A binder for this site on the DUF6984 domain-containing protein from Xanthomonas faced a mixed chemical problem. An exposed tryptophan and neighbouring isoleucines offered nonpolar surface, but they lay among charged side chains, which are costly to bury without partners. All structures and binding outcomes described here were computed rather than measured.

Target sequence: MNAAERSRARLREVAAVISFNLNSSHLSMGFNMRPLHAFERSLIQKVADLIPGPAGVVLRYDVDNASAVDCSSDYSKVLFIIDGYEIPPYHGQCHFPVEIRALDSDGGELTVIIYSDSNGRLFELEVIRWDGKAVIDPRRDTLDFY

Starting design, a 90-residue minibinder: MSELEEIVALLLEYDGPRGRFFLFQYIMERLEAGISPEEVAAEVVRVVKKQDREQRDIFLRKLRILKRTARRMGNERMLRALELIEEELR

Initially, the binder's helices 2 and 4 met around the target's Trp130, while helix 1 lay against the target's Ser7, Arg10 and Leu11. Each trial made two substitutions in the current lead, the best design so far.

Trial 1 changed aspartate 15 to glutamate and leucine 66 to valine, and computed binding went down. The binder's loop residue Asp15 had rested against the target's His95, with a backbone hydrogen bond, while Leu66 in helix 4 had contacted the target's Trp130. Shorter, β-branched valine may have fitted the ring less well, but the variant had no reliable pose to confirm this.

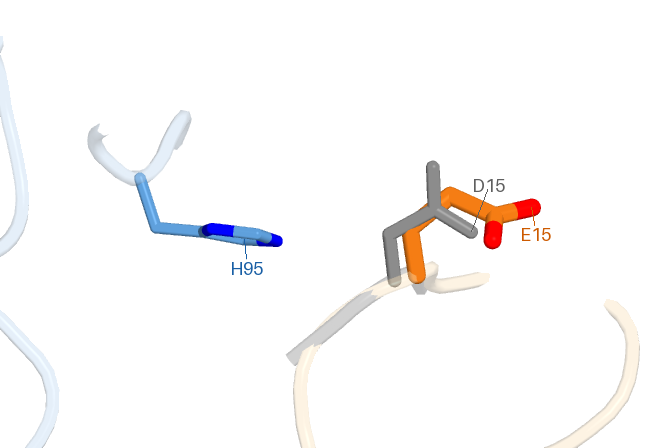
Aspartate 15 to glutamate beside the target's His95, with the old side chain gray, the new one orange and the target blue. The close-ups each come from a single predicted structure, whose polar contacts are dashed; some don't hold up in repeat predictions, and the text doesn't count them.

Trial 2, isoleucine 7 to leucine with aspartate 15 to threonine, was inferior by the score. In helix 1, Leu7 only grazed the target's Arg10, against which isoleucine had packed. Thr15 likewise only brushed the target's His95 and lost the backbone hydrogen bond. New contacts elsewhere, including a salt bridge from the binder's Arg18 to the target's Glu13, apparently did not compensate.

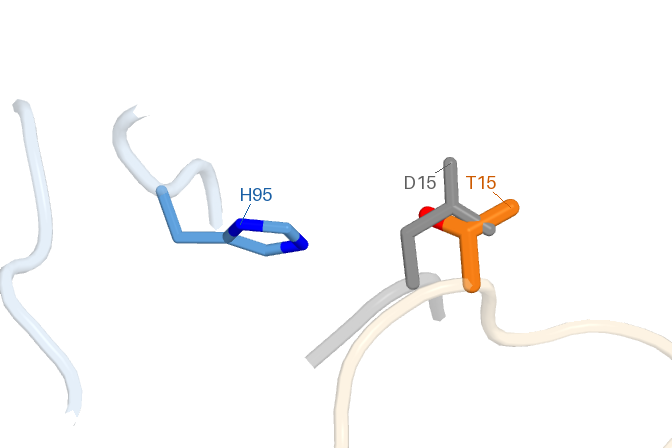
Aspartate 15 to threonine, with the target's His95.

In trial 3, glutamine 25 to asparagine and tyrosine 26 to alanine sent computed binding sharply down. From helix 2, Gln25 had hydrogen-bonded to the backbone of the target's Trp130, and Tyr26 had lain against its Arg10. Both replacements shortened the reach of this helix, a possible explanation, although the variant could not be placed with confidence.

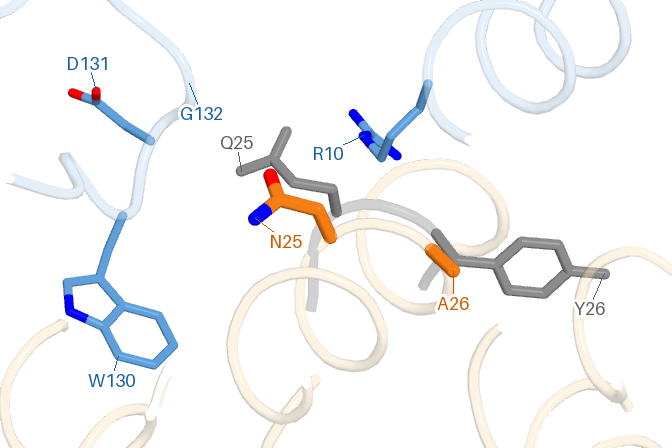
Glutamine 25 to asparagine and tyrosine 26 to alanine, with the target's Arg10, Trp130, Asp131 and Gly132.

Trial 4 combined tyrosine 26 to asparagine with arginine 72 to tyrosine and was far inferior by the score. No dependable pose emerged. Asparagine lacked the ring that had met the target's Arg10. In helix 4, neutral tyrosine could not reproduce the salt bridge between Arg72 and the target's Glu109, though it removed a positive charge near the target's Arg101.

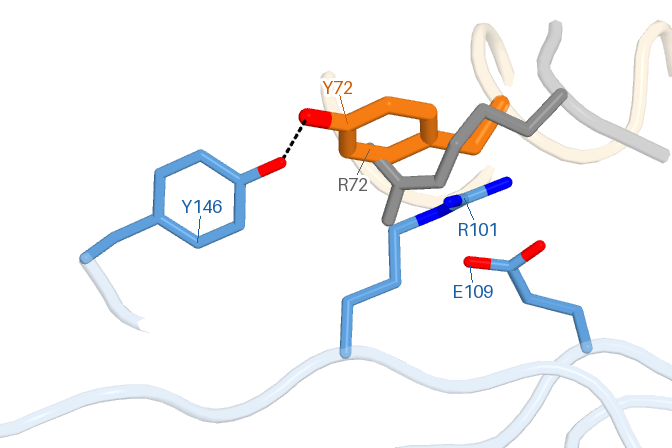
Arginine 72 to tyrosine, with the target's Arg101, Glu109 and Tyr146.

With phenylalanine 24 to tyrosine and arginine 72 to tyrosine, trial 5 also lowered computed binding greatly. Phe24 in helix 2 had packed against the target's Trp130, and the substitution added a hydroxyl to its ring. The pose was uncertain, but two large declines sharing Tyr72 suggested that the salt bridge mattered.

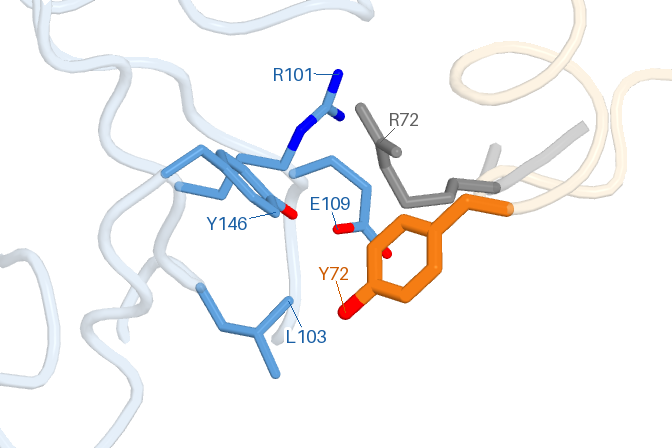
Arginine 72 to tyrosine, with the target's Arg101, Leu103, Glu109 and Tyr146.

Trial 6 changed aspartate 15 to asparagine and phenylalanine 22 to leucine, and computed binding fell steeply. The first substitution removed a charge beside the target's His95. The second shrank a helix 2 side chain that had covered the target's Glu13, Val14 and Val17. Without a credible pose, their effects could not be separated.

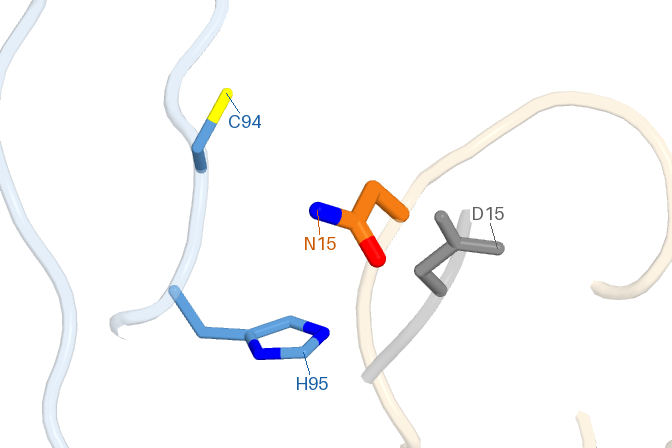
Aspartate 15 to asparagine near the target's Cys94 and His95, with the variant laid onto the earlier pose.

Trial 7, leucine 10 to alanine with tyrosine 14 to tryptophan, left computed binding essentially unchanged. Position 10 in helix 1 only skimmed the target's Val14 with either side chain. In the loop, Tyr14 had grazed the target's Gln93, whereas the larger Trp14 packed against both Gln93 and Val17. Losses elsewhere, including the hydrogen bond from the binder's Gln25, may have offset this gain. The starting design remained the current lead.

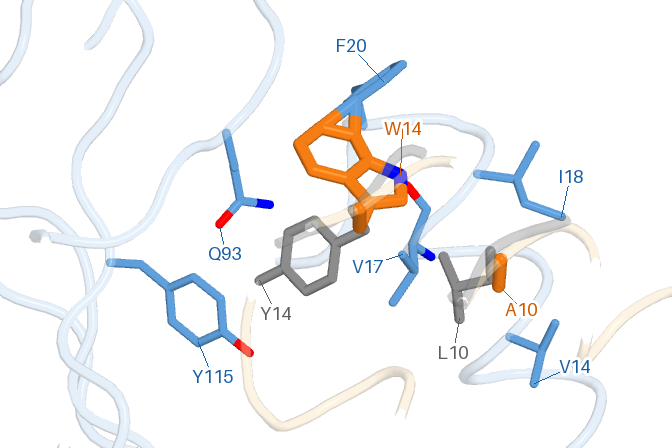
Tyrosine 14 to tryptophan and leucine 10 to alanine, with target residues including Val14, Val17 and Gln93.

In trial 8, leucine 66 to phenylalanine and methionine 73 to glutamine gave a design far inferior by the score. Both helix 4 residues had contacted the target's Trp130, and Met73 had also reached its Glu109 and Asp131. A rigid ring and a polar amide may have suited this surface less than the aliphatic originals, but no trustworthy pose was obtained.

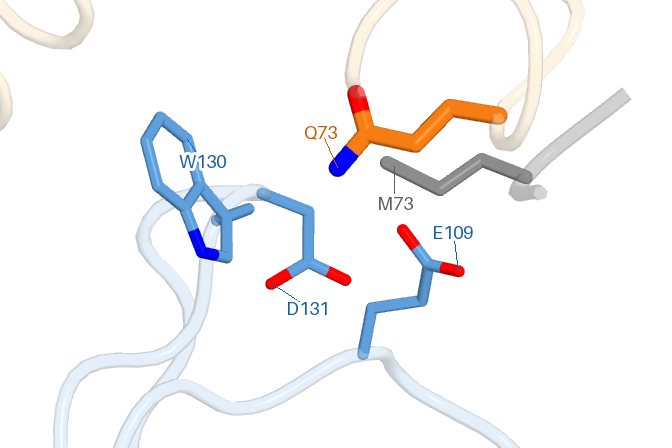
Methionine 73 to glutamine, with the target's Glu109, Trp130 and Asp131.

Trial 9 paired tyrosine 26 to aspartate with methionine 73 to asparagine, and computed binding dropped heavily. Aspartate might in principle have paired with the target's Arg10, but it sacrificed the ring, while asparagine put a short polar group in place of methionine's flexible, nonpolar chain. The binding geometry was again unresolved.

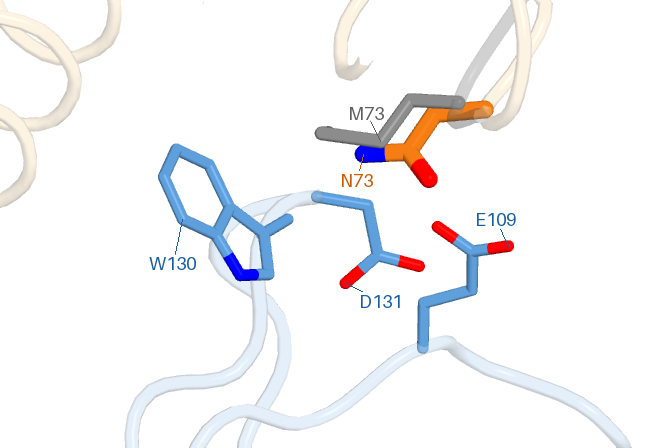
Methionine 73 to asparagine, with the target's Glu109, Trp130 and Asp131.

Trial 10 changed phenylalanine 21 to tyrosine and methionine 28 to arginine, and computed binding went up greatly. In helix 2, Tyr21 preserved the aromatic packing against the target's Ile128 and Trp130. Met28 had only grazed Trp130, whereas Arg28 lay against the target's Asp131. Opposite charges plausibly helped, although no salt bridge was seen and neither substitution was tested alone. The binder's Pro17 lost contact with the target's Ile128. This design became the current lead.

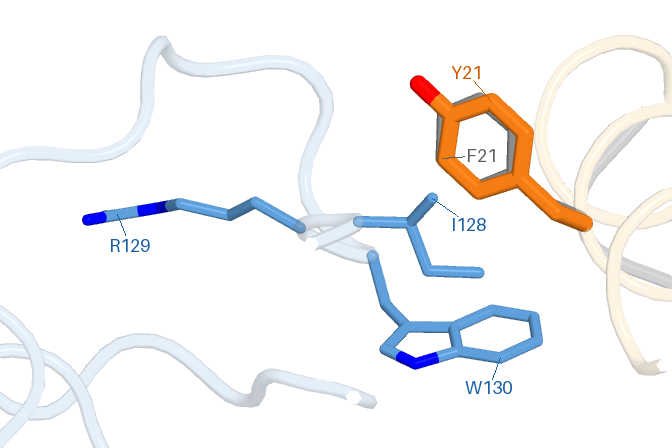
Phenylalanine 21 to tyrosine, with the target's Ile128, Arg129 and Trp130.

Trial 11, isoleucine 7 to valine with tyrosine 14 to histidine, was superior by the score. In the current lead, Ile7 had no stable target contact, and Val7 merely brushed the target's Ala4. Tyr14 had grazed the target's Ile18 and Gln93, and His14 grazed only Gln93. These faint contacts did not explain the gain. Both substitutions were carried forward, alongside Tyr21 and Arg28, in the new current lead.

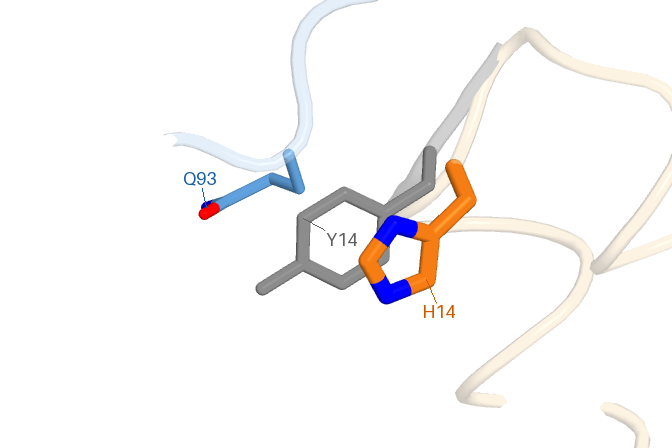
Tyrosine 14 to histidine near the target's Gln93, with the old binder laid onto the new pose.

In trial 12, phenylalanine 24 to tyrosine and methionine 73 to phenylalanine brought computed binding down. Both new rings contacted the target's Trp130, and the binder's Tyr21 gained a hydrogen bond to the backbone of the target's Arg129. However, Phe73 missed the target's Asp131, the binder's Thr69 left Trp130, and its Arg72 no longer packed against the target's Glu109. A rigid ring may have fitted among these neighbours less well than methionine.

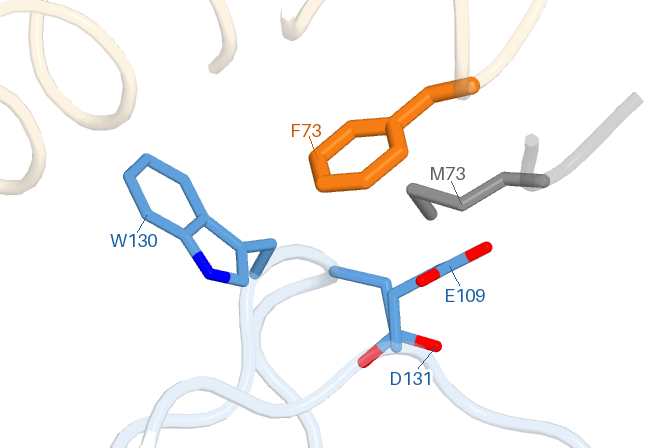
Methionine 73 to phenylalanine, with the target's Glu109, Trp130 and Asp131.

Trial 13 combined glutamate 6 to alanine with arginine 30 to glycine and proved far inferior by the score. Glu6 in helix 1 had lightly touched the target's Asn2, Ala4 and Arg8, while Ala6 made no lasting contact. Gly30 grazed the target's Leu11, where arginine had no steady partner. The pose shifted, and the binder's Pro17 left the target's Glu99. Glycine may have loosened helix 2, since so few direct contacts were sacrificed.

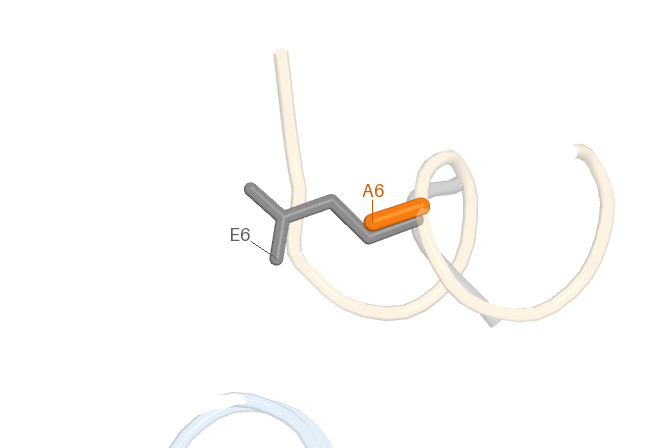
Glutamate 6 to alanine, with the old binder laid onto the new pose and no target residue close enough to draw.

With glutamate 6 to aspartate and arginine 28 to valine, trial 14 sent computed binding far down. Asp6 gained a salt bridge to the target's Arg8, but short, neutral Val28 lost the contact with its Asp131. The binder's Pro17 again left the target's Glu99. The result was consistent with a useful role for Arg28, without isolating it.

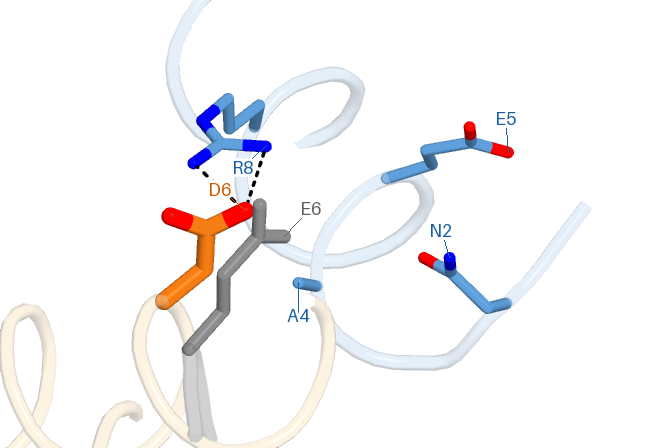
Glutamate 6 to aspartate, with the target's Asn2, Ala4, Glu5 and Arg8.

Trial 15 changed proline 17 to phenylalanine and tyrosine 21 to phenylalanine, and the design was much inferior by the score. Early in helix 2, Pro17 had fitted against the target's Glu99, Thr111 and Ile113. Phe17 gave up Glu99 but added Ile128 and Trp130, both of which Phe21 still contacted. Broader packing evidently did not suffice, perhaps because proline's backbone constraint or tyrosine's hydroxyl was worth more.

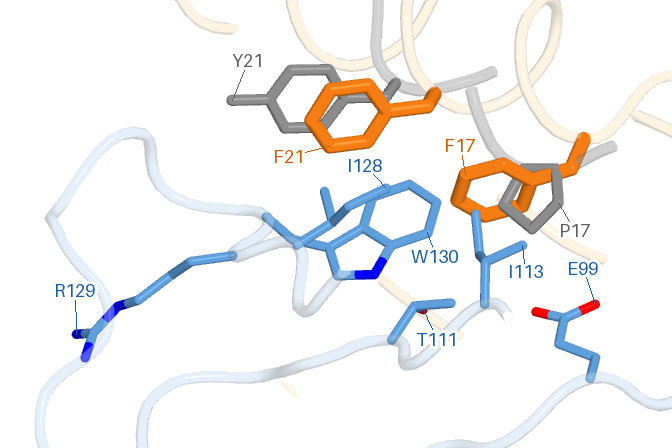
Proline 17 to phenylalanine and tyrosine 21 to phenylalanine, with target residues including Glu99, Ile113, Ile128 and Trp130.

In trial 16, glutamate 6 to aspartate and arginine 20 to lysine reduced computed binding markedly. This time Asp6 found no stable partner. Arg20 in helix 2 had formed a salt bridge with the target's Glu99, which Lys20 only grazed, and the binder's Pro17 also left that residue. Lysine kept the charge but apparently lacked the reach and geometry of arginine's guanidinium group.

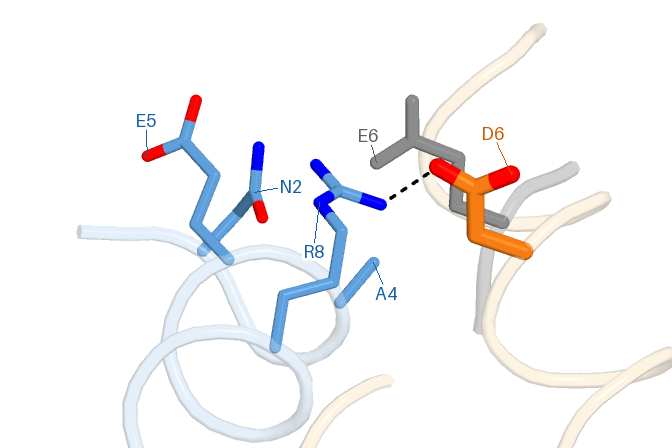
Glutamate 6 to aspartate, with the target's Asn2, Ala4, Glu5 and Arg8.

Trial 17, glutamate 3 to aspartate with leucine 66 to tyrosine, was far inferior by the score. In helix 1, position 3 exchanged packing against the target's Asn2 for a salt bridge to its Arg8. Tyr66 still met the target's Trp130, but the pose shifted. Despite new polar contacts, the binder's Pro17 left the target's Glu99 and Thr111, and its Gln25 lost the hydrogen bond to Trp130. The bulkier ring may have displaced the binder.

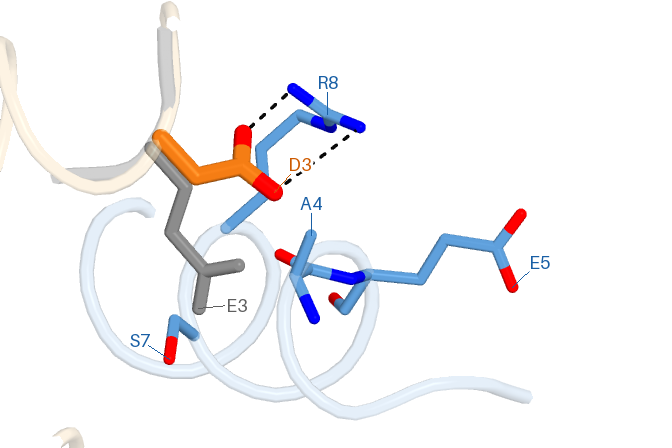
Glutamate 3 to aspartate near the target's Ala4, Glu5, Ser7 and Arg8, with the old binder laid onto the new pose.

The best design overall came from trial 11 and carried Val7, His14, Tyr21 and Arg28. It was far superior to the start by the score, and its interface was predicted with confidence.

Final sequence: MSELEEVVALLLEHDGPRGRYFLFQYIRERLEAGISPEEVAAEVVRVVKKQDREQRDIFLRKLRILKRTARRMGNERMLRALELIEEELR

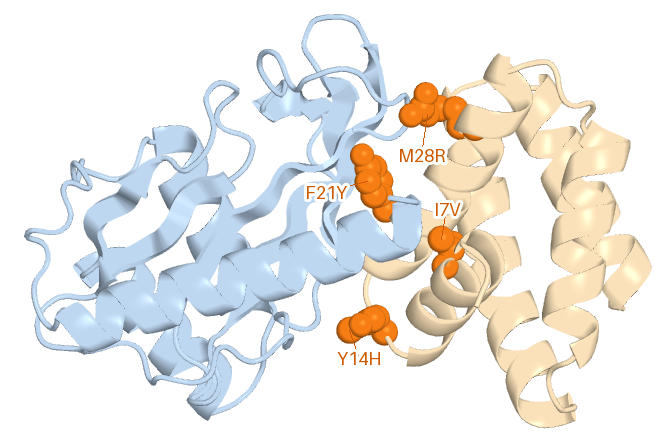
The final complex, with the target pale blue, the binder pale orange and the side chains that differ from the start as orange spheres.

Because substitutions came in pairs, preferences at single positions remained inferences. The predictions favored a close nonpolar fit around the target's Trp130, supplied by the binder's aromatic Tyr21 and Phe24, aliphatic Leu66, small Thr69 and flexible Met73, with Gln25 bonding to the target backbone. Beside this core, they favored the binder's compact Pro17 against the target's Glu99, Thr111 and Ile113, and its Gly16 backbone bonded to the target's His95. Around the edge, they favored arginines at binder positions 18, 20, 28 and 72, facing the target's Glu126, Glu99, Asp131 and Glu109 respectively. They disfavored designs with rings at binder positions 17, 66 or 73, amides at 73, small residues at 26, glycine at 30, or replacements for Asp15 or the arginines at 20, 28 and 72. A new salt bridge from helix 1 did not rescue predicted binding when these central contacts were disturbed.